User: The target is an HTH hxlR-type domain-containing protein: MNPDHDPIYRADCPSRAILDQIADKWSMLVLMVLHEPRRFNAIKRRLDGITQRVLTQTLRKLERNGMVTRTVIDGKTLGVEYALTPLGQSLKLPFNALYDWTVENMDTIQVCQSHYDQSDDVIRKASNQT

The starting design is a 66-residue minibinder: SIEAVLERMRRLADEHSPSSKAAIRENRRLRKEVERVAREEGASEAEASRAEWEALEIIFKWLERQ

Structure prediction before any mutation:
């Protein structure tokens, strides 16, 4: 048998790929505006700067991943609404935690940024003085 | 009321940059206030959840402006 052990599990599991597709800007914002069911154009109006193509692609991705569902509406106008599934709703907690973490750590991050920027400024100024 | 807290969050986001640490801390306080007020007013689980999501929407759209 080969001495080069194949790991039983690899670091690149399907959940990592799904996280990559959920953690982008437009995916997170679309999930947040779907705090109530909305038609496509209502979503687009709430997300300044999103194009129709990007919104279409984002909704398809979120639906494929089980975060969002479409339903046909038979009210006064026939149409489609998008809504969070229970799986999509479960993302509220990690989003809250992400913001809380940011607030708790922003002073530390700012110190790190200042040290980095001070070092970068020294290098930049040295190159400009020749 | 829930809506009054959400409106304060919107005004803070309109009036202050997310580079302001004081504004960032105040919006976190107000987001948590949404949860507390929903509980005190006896909001349904669905109403409370919608309000909490709307508070997140306000914050994350604000962070994206800068």
């Amino acid at each position: 048998m080969n001495p080069d052990h194949d790991p039983i599990y690899r670091a690149d599991c399907p959940s990592r790929a799904i996280l990559d597709q959920i953690a982008d800007k437009w995916s997170m914002l679309v999930l947040m505006v779907l705090h109530e069911p909305r038609r496509f154009n209502a979503i687009k109006r709430r997300l300044d700067g999103i194009t129709q193509r990007v919104l279409t692609q984002t909704l398809r991705k979120l639906e494929r991943n089980g975060m969002v569902t479409r339903t046909v509406i038979d009210g006064k106008t026939l149409g489609v609404e998008y809504a969070l599934t229970p799986l999509g709703q479960s993302l509220k907690l990690p989003f809250n935690a992400l913001y809380d973490w940011t607030v708790e750590n922003m002073d530390t991050i700012q110190v790190c940024q200042s040290h980095y920027d001070q070092s970068d400024d020294v290098i930049r100024k040295a190159s400009n003085q020749t | 009321s829930i809506e009054a807290v959400l409106e304060r969050m919107r005004r803070l986001a309109d009036e202050h940059s997310p580079s302001s640490k004081a504004a960032i801390r105040e919006n976190r306080r107000l987001r948590k206030e949404v949860e507390r007020v929903a509980r005190e007013e006896g909001a349904s689980e669905a109403e409370a959840s919608r309000a909490e999501w709307e508070a997140l929407e306000i914050i994350f759209k604000w962070l994206e402006r800068q």

How does it sit?

Reply: All structures and outcomes here are computed predictions, so real binding may differ. The binder's helix 3 lays W53, L56 and F60 across a largely hydrophobic surface around target M32, F95 and Y99. Helix 2 meets target N96 through Q110, a stretch that includes the acidic D100, E104 and D107.

User: Give me a call on W62Y in the binder: keep, cut, or indifferent?

Reply: Indifferent; predicted binding is flat. On helix 3, W62 only grazes target Y99, and tyrosine makes no lasting contact, so little seems at stake. The start remains the working design.

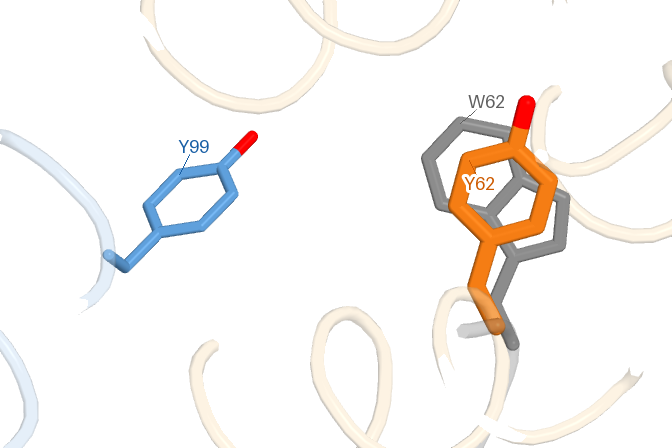
W62Y near target Y99, with the old side chain gray, the new one orange and target residues blue. These views use one predicted model apiece and draw its polar contacts as dashes; the text counts only contacts that most of the models share.

User: Summarise the binding consequence of W53L.

Reply: Greatly reduced predicted binding. W53 nestles among target M32, H35, L84, Q89, L91, K92 and F95, and hydrogen-bonds to Q89. With leucine, the binder cannot be placed reliably. The smaller side chain probably leaves that pocket underfilled.

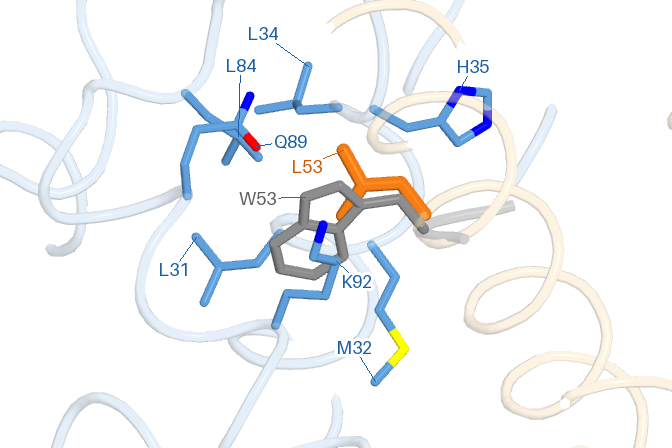
W53L overlaid on the earlier pose, near target M32, H35, L84 and Q89.

User: Is W62V enhancing, neutral, or detrimental for affinity?

Reply: Detrimental, by prediction. Like tyrosine, valine has no steady contact with the target, so contacts don't explain the loss. Its branching near the backbone may suit the helix less well.

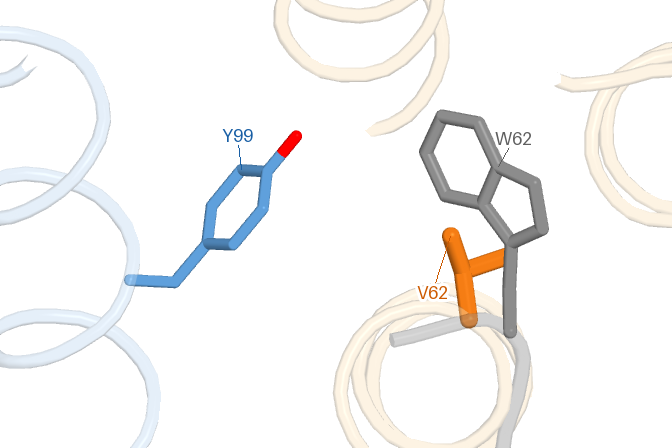
W62V near target Y99.

User: Is binding preserved, improved, or reduced following R28Q?

Reply: Improved, as modelled. On helix 2, R28 lies against target Y99, D100 and V103 and forms a salt bridge with E104. Glutamine gives up the bridge, stays against Y99 and V103, and hydrogen-bonds to D100. A shorter, neutral side chain may fit this spot better. R28Q enters the working design.

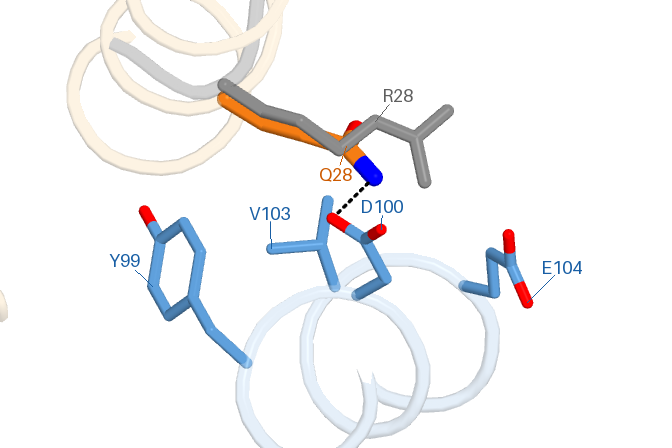
R28Q with target Y99, D100, V103 and E104.

User: What's the call on L56H?

Reply: Cut; predicted binding worsens. On helix 3, L56 rests against target M32, K92, F95 and N96. Histidine hydrogen-bonds to N96 but loses K92, and binder I24 loses its hold on target Y99. Despite some new contacts elsewhere, a polar ring seems a poorer match for this greasy patch.

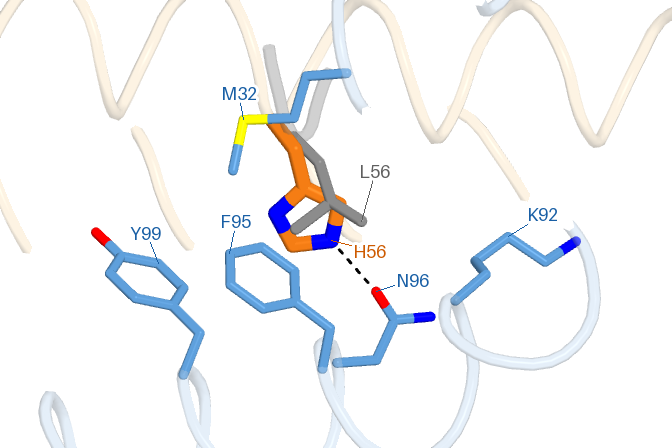
L56H with target M32, K92, F95 and N96.

User: Sum up K21E together with L56E.

Reply: Much weaker binding is expected, with no dependable placement. On helix 2, K21 forms a salt bridge with target D107, which glutamate could repel, while L56E brings charge toward target M32 and F95. Either change could be responsible.

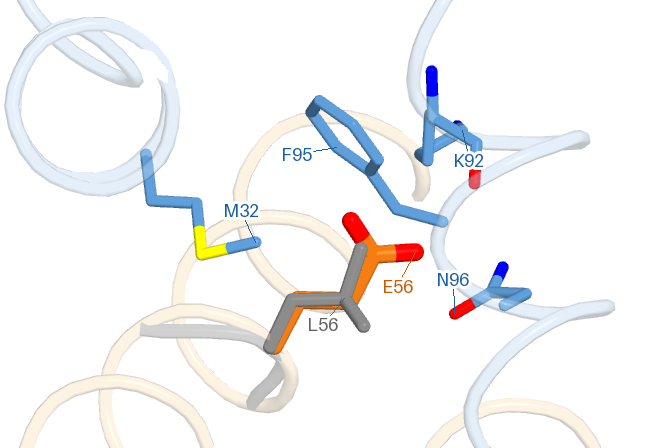
L56E overlaid on the earlier pose, near target M32, K92, F95 and N96.

User: Classify the effect of S49D with F60D.

Reply: Strongly detrimental to predicted affinity. In the working design's helix 3, S49 hydrogen-bonds to target K92, and F60 covers target M28 and M32. The new design's position is uncertain. Burying aspartate against methionines is a plausible cost, though neither change is seen alone.

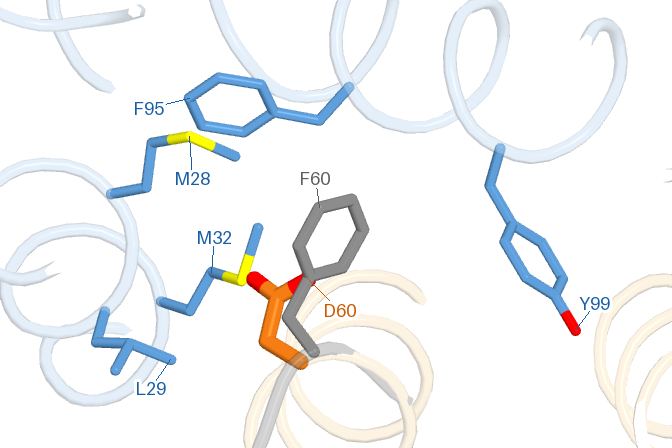
F60D overlaid on the earlier pose, near target M28, M32 and Y99.

User: Does W53Y preserve, improve, or reduce binding?

Reply: It sharply reduces predicted binding, and no convincing arrangement emerges. Tyrosine is aromatic, but it may fill the pocket between target M32, L84 and F95 poorly while placing its hydroxyl awkwardly.

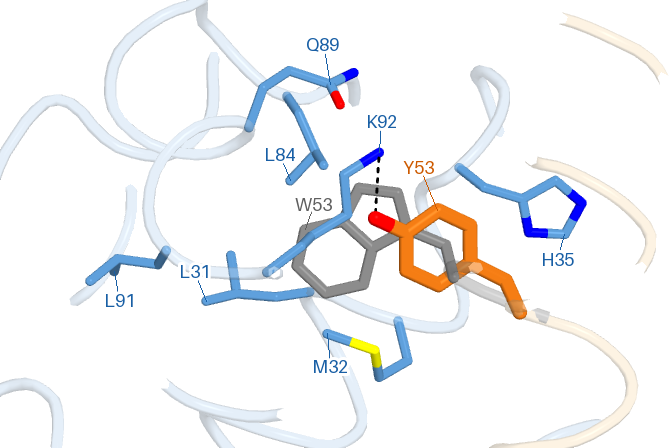
W53Y with target M32, H35, L84 and Q89.

User: Keep, cut, or indifferent on F60W?

Reply: Cut; modelled binding worsens. Tryptophan retains target M28 and M32 and adds L29 and Y99. However, binder I24 stops packing against target Y99, as does binder E57 against target R46. The larger ring may disturb the fit nearby.

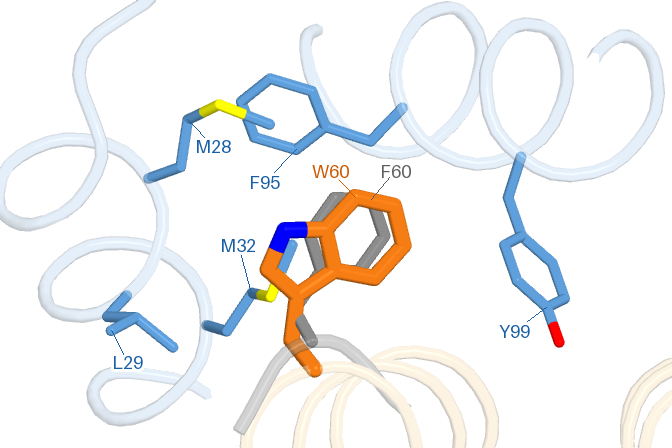
F60W with target M28, L29, M32 and Y99.

User: What is the binding consequence of E54S?

Reply: Essentially unaltered binding is predicted. On helix 3, E54 leans on target H35, which serine only brushes, suggesting that this contact contributes little. The working design keeps E54.

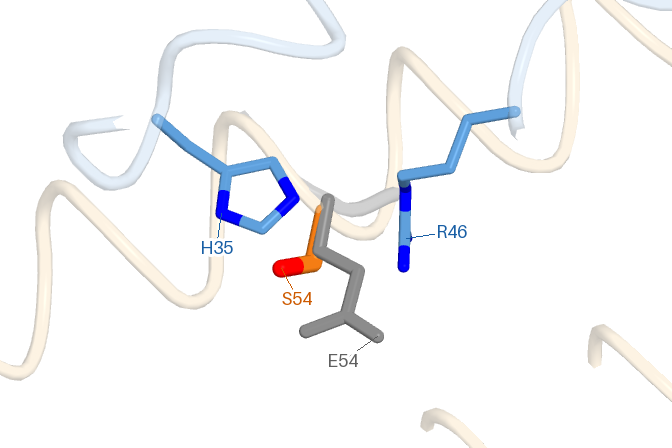
E54S with target H35 and R46.

User: How would you classify L56V?

Reply: Strongly detrimental, as computed. Valine keeps target M32 but loses K92, F95 and N96, probably because it is too short. Binder I24 also loses its contacts with target Y99. Gains elsewhere, including a salt bridge from binder K32 to target D100, don't compensate.

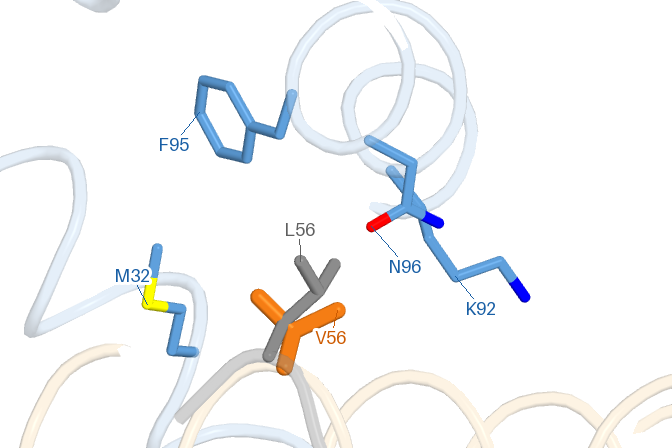
L56V with target M32, K92, F95 and N96.

User: How does binding fare following W53H and E54N?

Reply: It is predicted to fall steeply, with no trustworthy placement. Both original residues touch target H35. Given the other designs at these positions, a small, polar histidine in the tryptophan pocket is the likelier cause, but the pair cannot establish that.

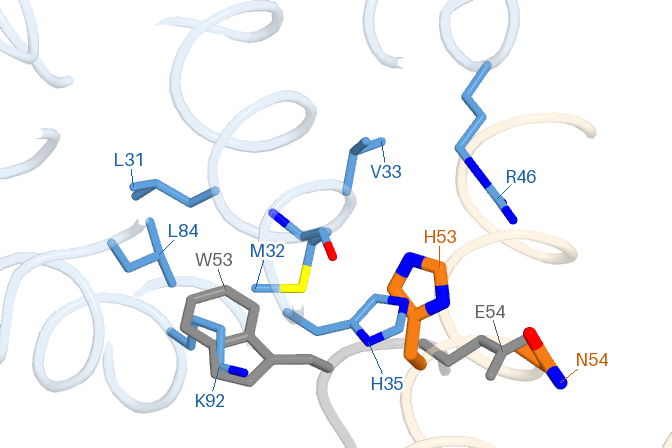
W53H and E54N with target M32, H35, R46 and L84.

User: Give me a call on E57L with F60D.

Reply: Cut; expected binding is far worse, and the binding geometry is unresolved. On helix 3, E57 hydrogen-bonds to target H35 and forms a salt bridge with target R46. Leucine can do neither, and F60D removes the ring covering target M28 and M32. Both losses may matter.

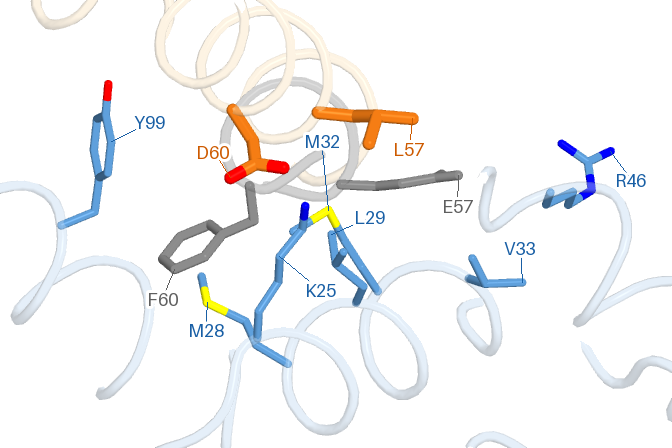
E57L and F60D with target M28, M32, V33 and R46.

User: Summarise K21R with I24L.

Reply: Enhanced binding is predicted. On helix 2, arginine keeps lysine's salt bridge to target D107 and hydrogen bond to Q110, while its packing shifts from M106 and Q110 to D107. Leucine keeps isoleucine's contacts with target Y99 and M106, including the backbone hydrogen bond to Y99, but loses V103. Binder R50 also gains contact with target H35. Neither change can be credited alone, and both join R28Q in the working design.

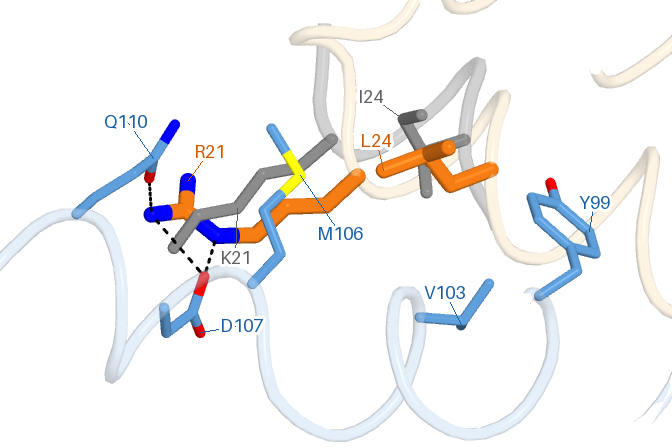
K21R and I24L with target Y99, V103, M106, D107 and Q110.

User: Is W53F enhancing, neutral, or detrimental?

Reply: Detrimental to modelled affinity. Phenylalanine keeps most of the pocket contacts and adds target L31, but loses L91 and the hydrogen bond to Q89. That suggests tryptophan's size and ring NH both help.

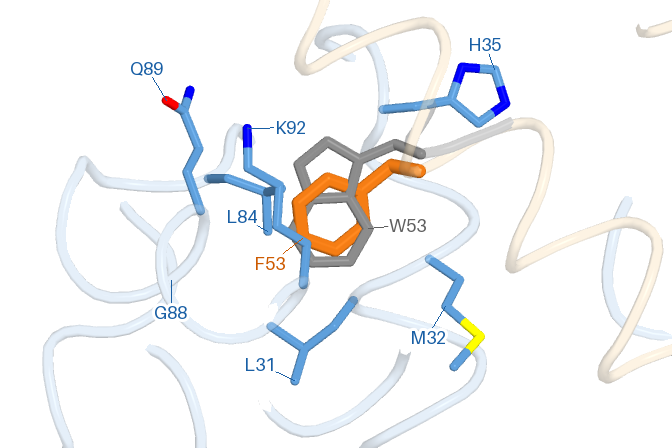
W53F with target L31, M32, L84 and Q89.

User: Is binding preserved, improved, or reduced following E54S and L56D?

Reply: Greatly reduced, by prediction, and the binder has no reliable position. E54S alone makes little difference in an earlier design, so suspicion falls on L56D, which puts a short, charged side chain by target M32 and F95.

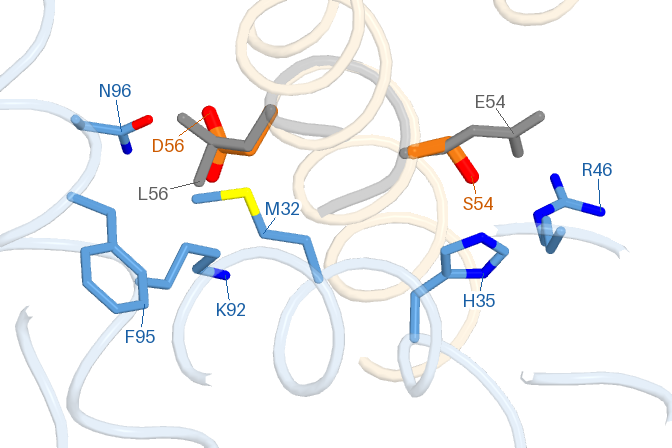
E54S and L56D overlaid on the earlier pose, near target M32, H35 and F95.

User: Keep, cut, or indifferent on R31N?

Reply: Keep; predicted binding improves. On helix 2, R31 lies against target N96, hydrogen-bonds to it and forms a salt bridge with target D100. Asparagine retains only the hydrogen bond, while binder E52 gains packing against target K92. The contacts don't clearly explain the gain, though a shorter side chain may cost less to hold still. R31N enters the working design.

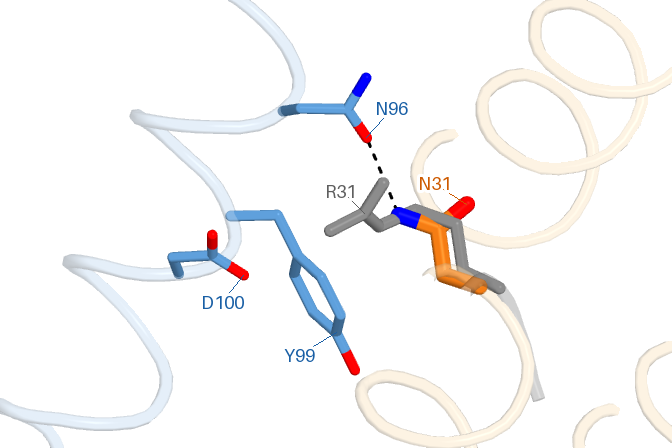
R31N with target N96, Y99 and D100.

User: Which design is best overall?

Reply: The one carrying K21R, I24L, R28Q and R31N: SIEAVLERMRRLADEHSPSSRAALRENQRLNKEVERVAREEGASEAEASRAEWEALEIIFKWLERQ

It is predicted to bind far better than the start, with a confidently modelled interface.

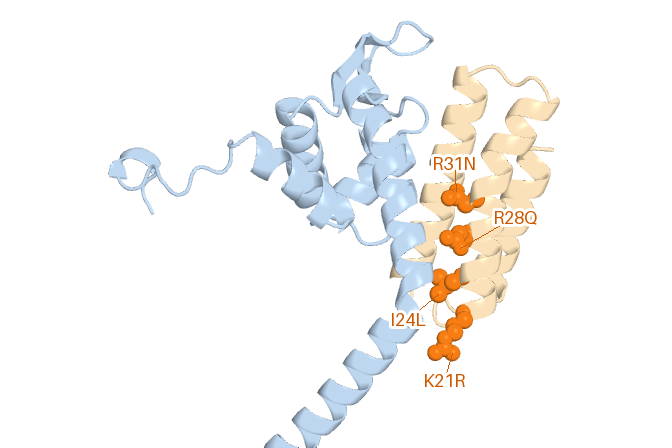
The final complex, with the target pale blue, the binder pale orange and the changed side chains as orange spheres.

User: What does this target want from a binder?

Reply: The predictions favor a closely fitted hydrophobic core on binder helix 3. That means tryptophan at 53 to fill the pocket and hydrogen-bond to target Q89, leucine at 56 to span target M32 and F95, and phenylalanine at 60 over target M28 and M32. Binder S49 and E57 add polar links to target K92 and R46, though their individual value is untested.

On helix 2, the predictions favor neutral amides at 28 and 31, hydrogen-bonding to target D100 and N96. They also favor R21 and L24 as a pair, facing target D107 and Y99.

Binder position 54 tolerates serine, and 62 tolerates tyrosine but fares worse with valine. The main things to avoid are smaller residues at 53, shorter or polar ones at 56, extra bulk at 60, and acidic side chains in the hydrophobic core.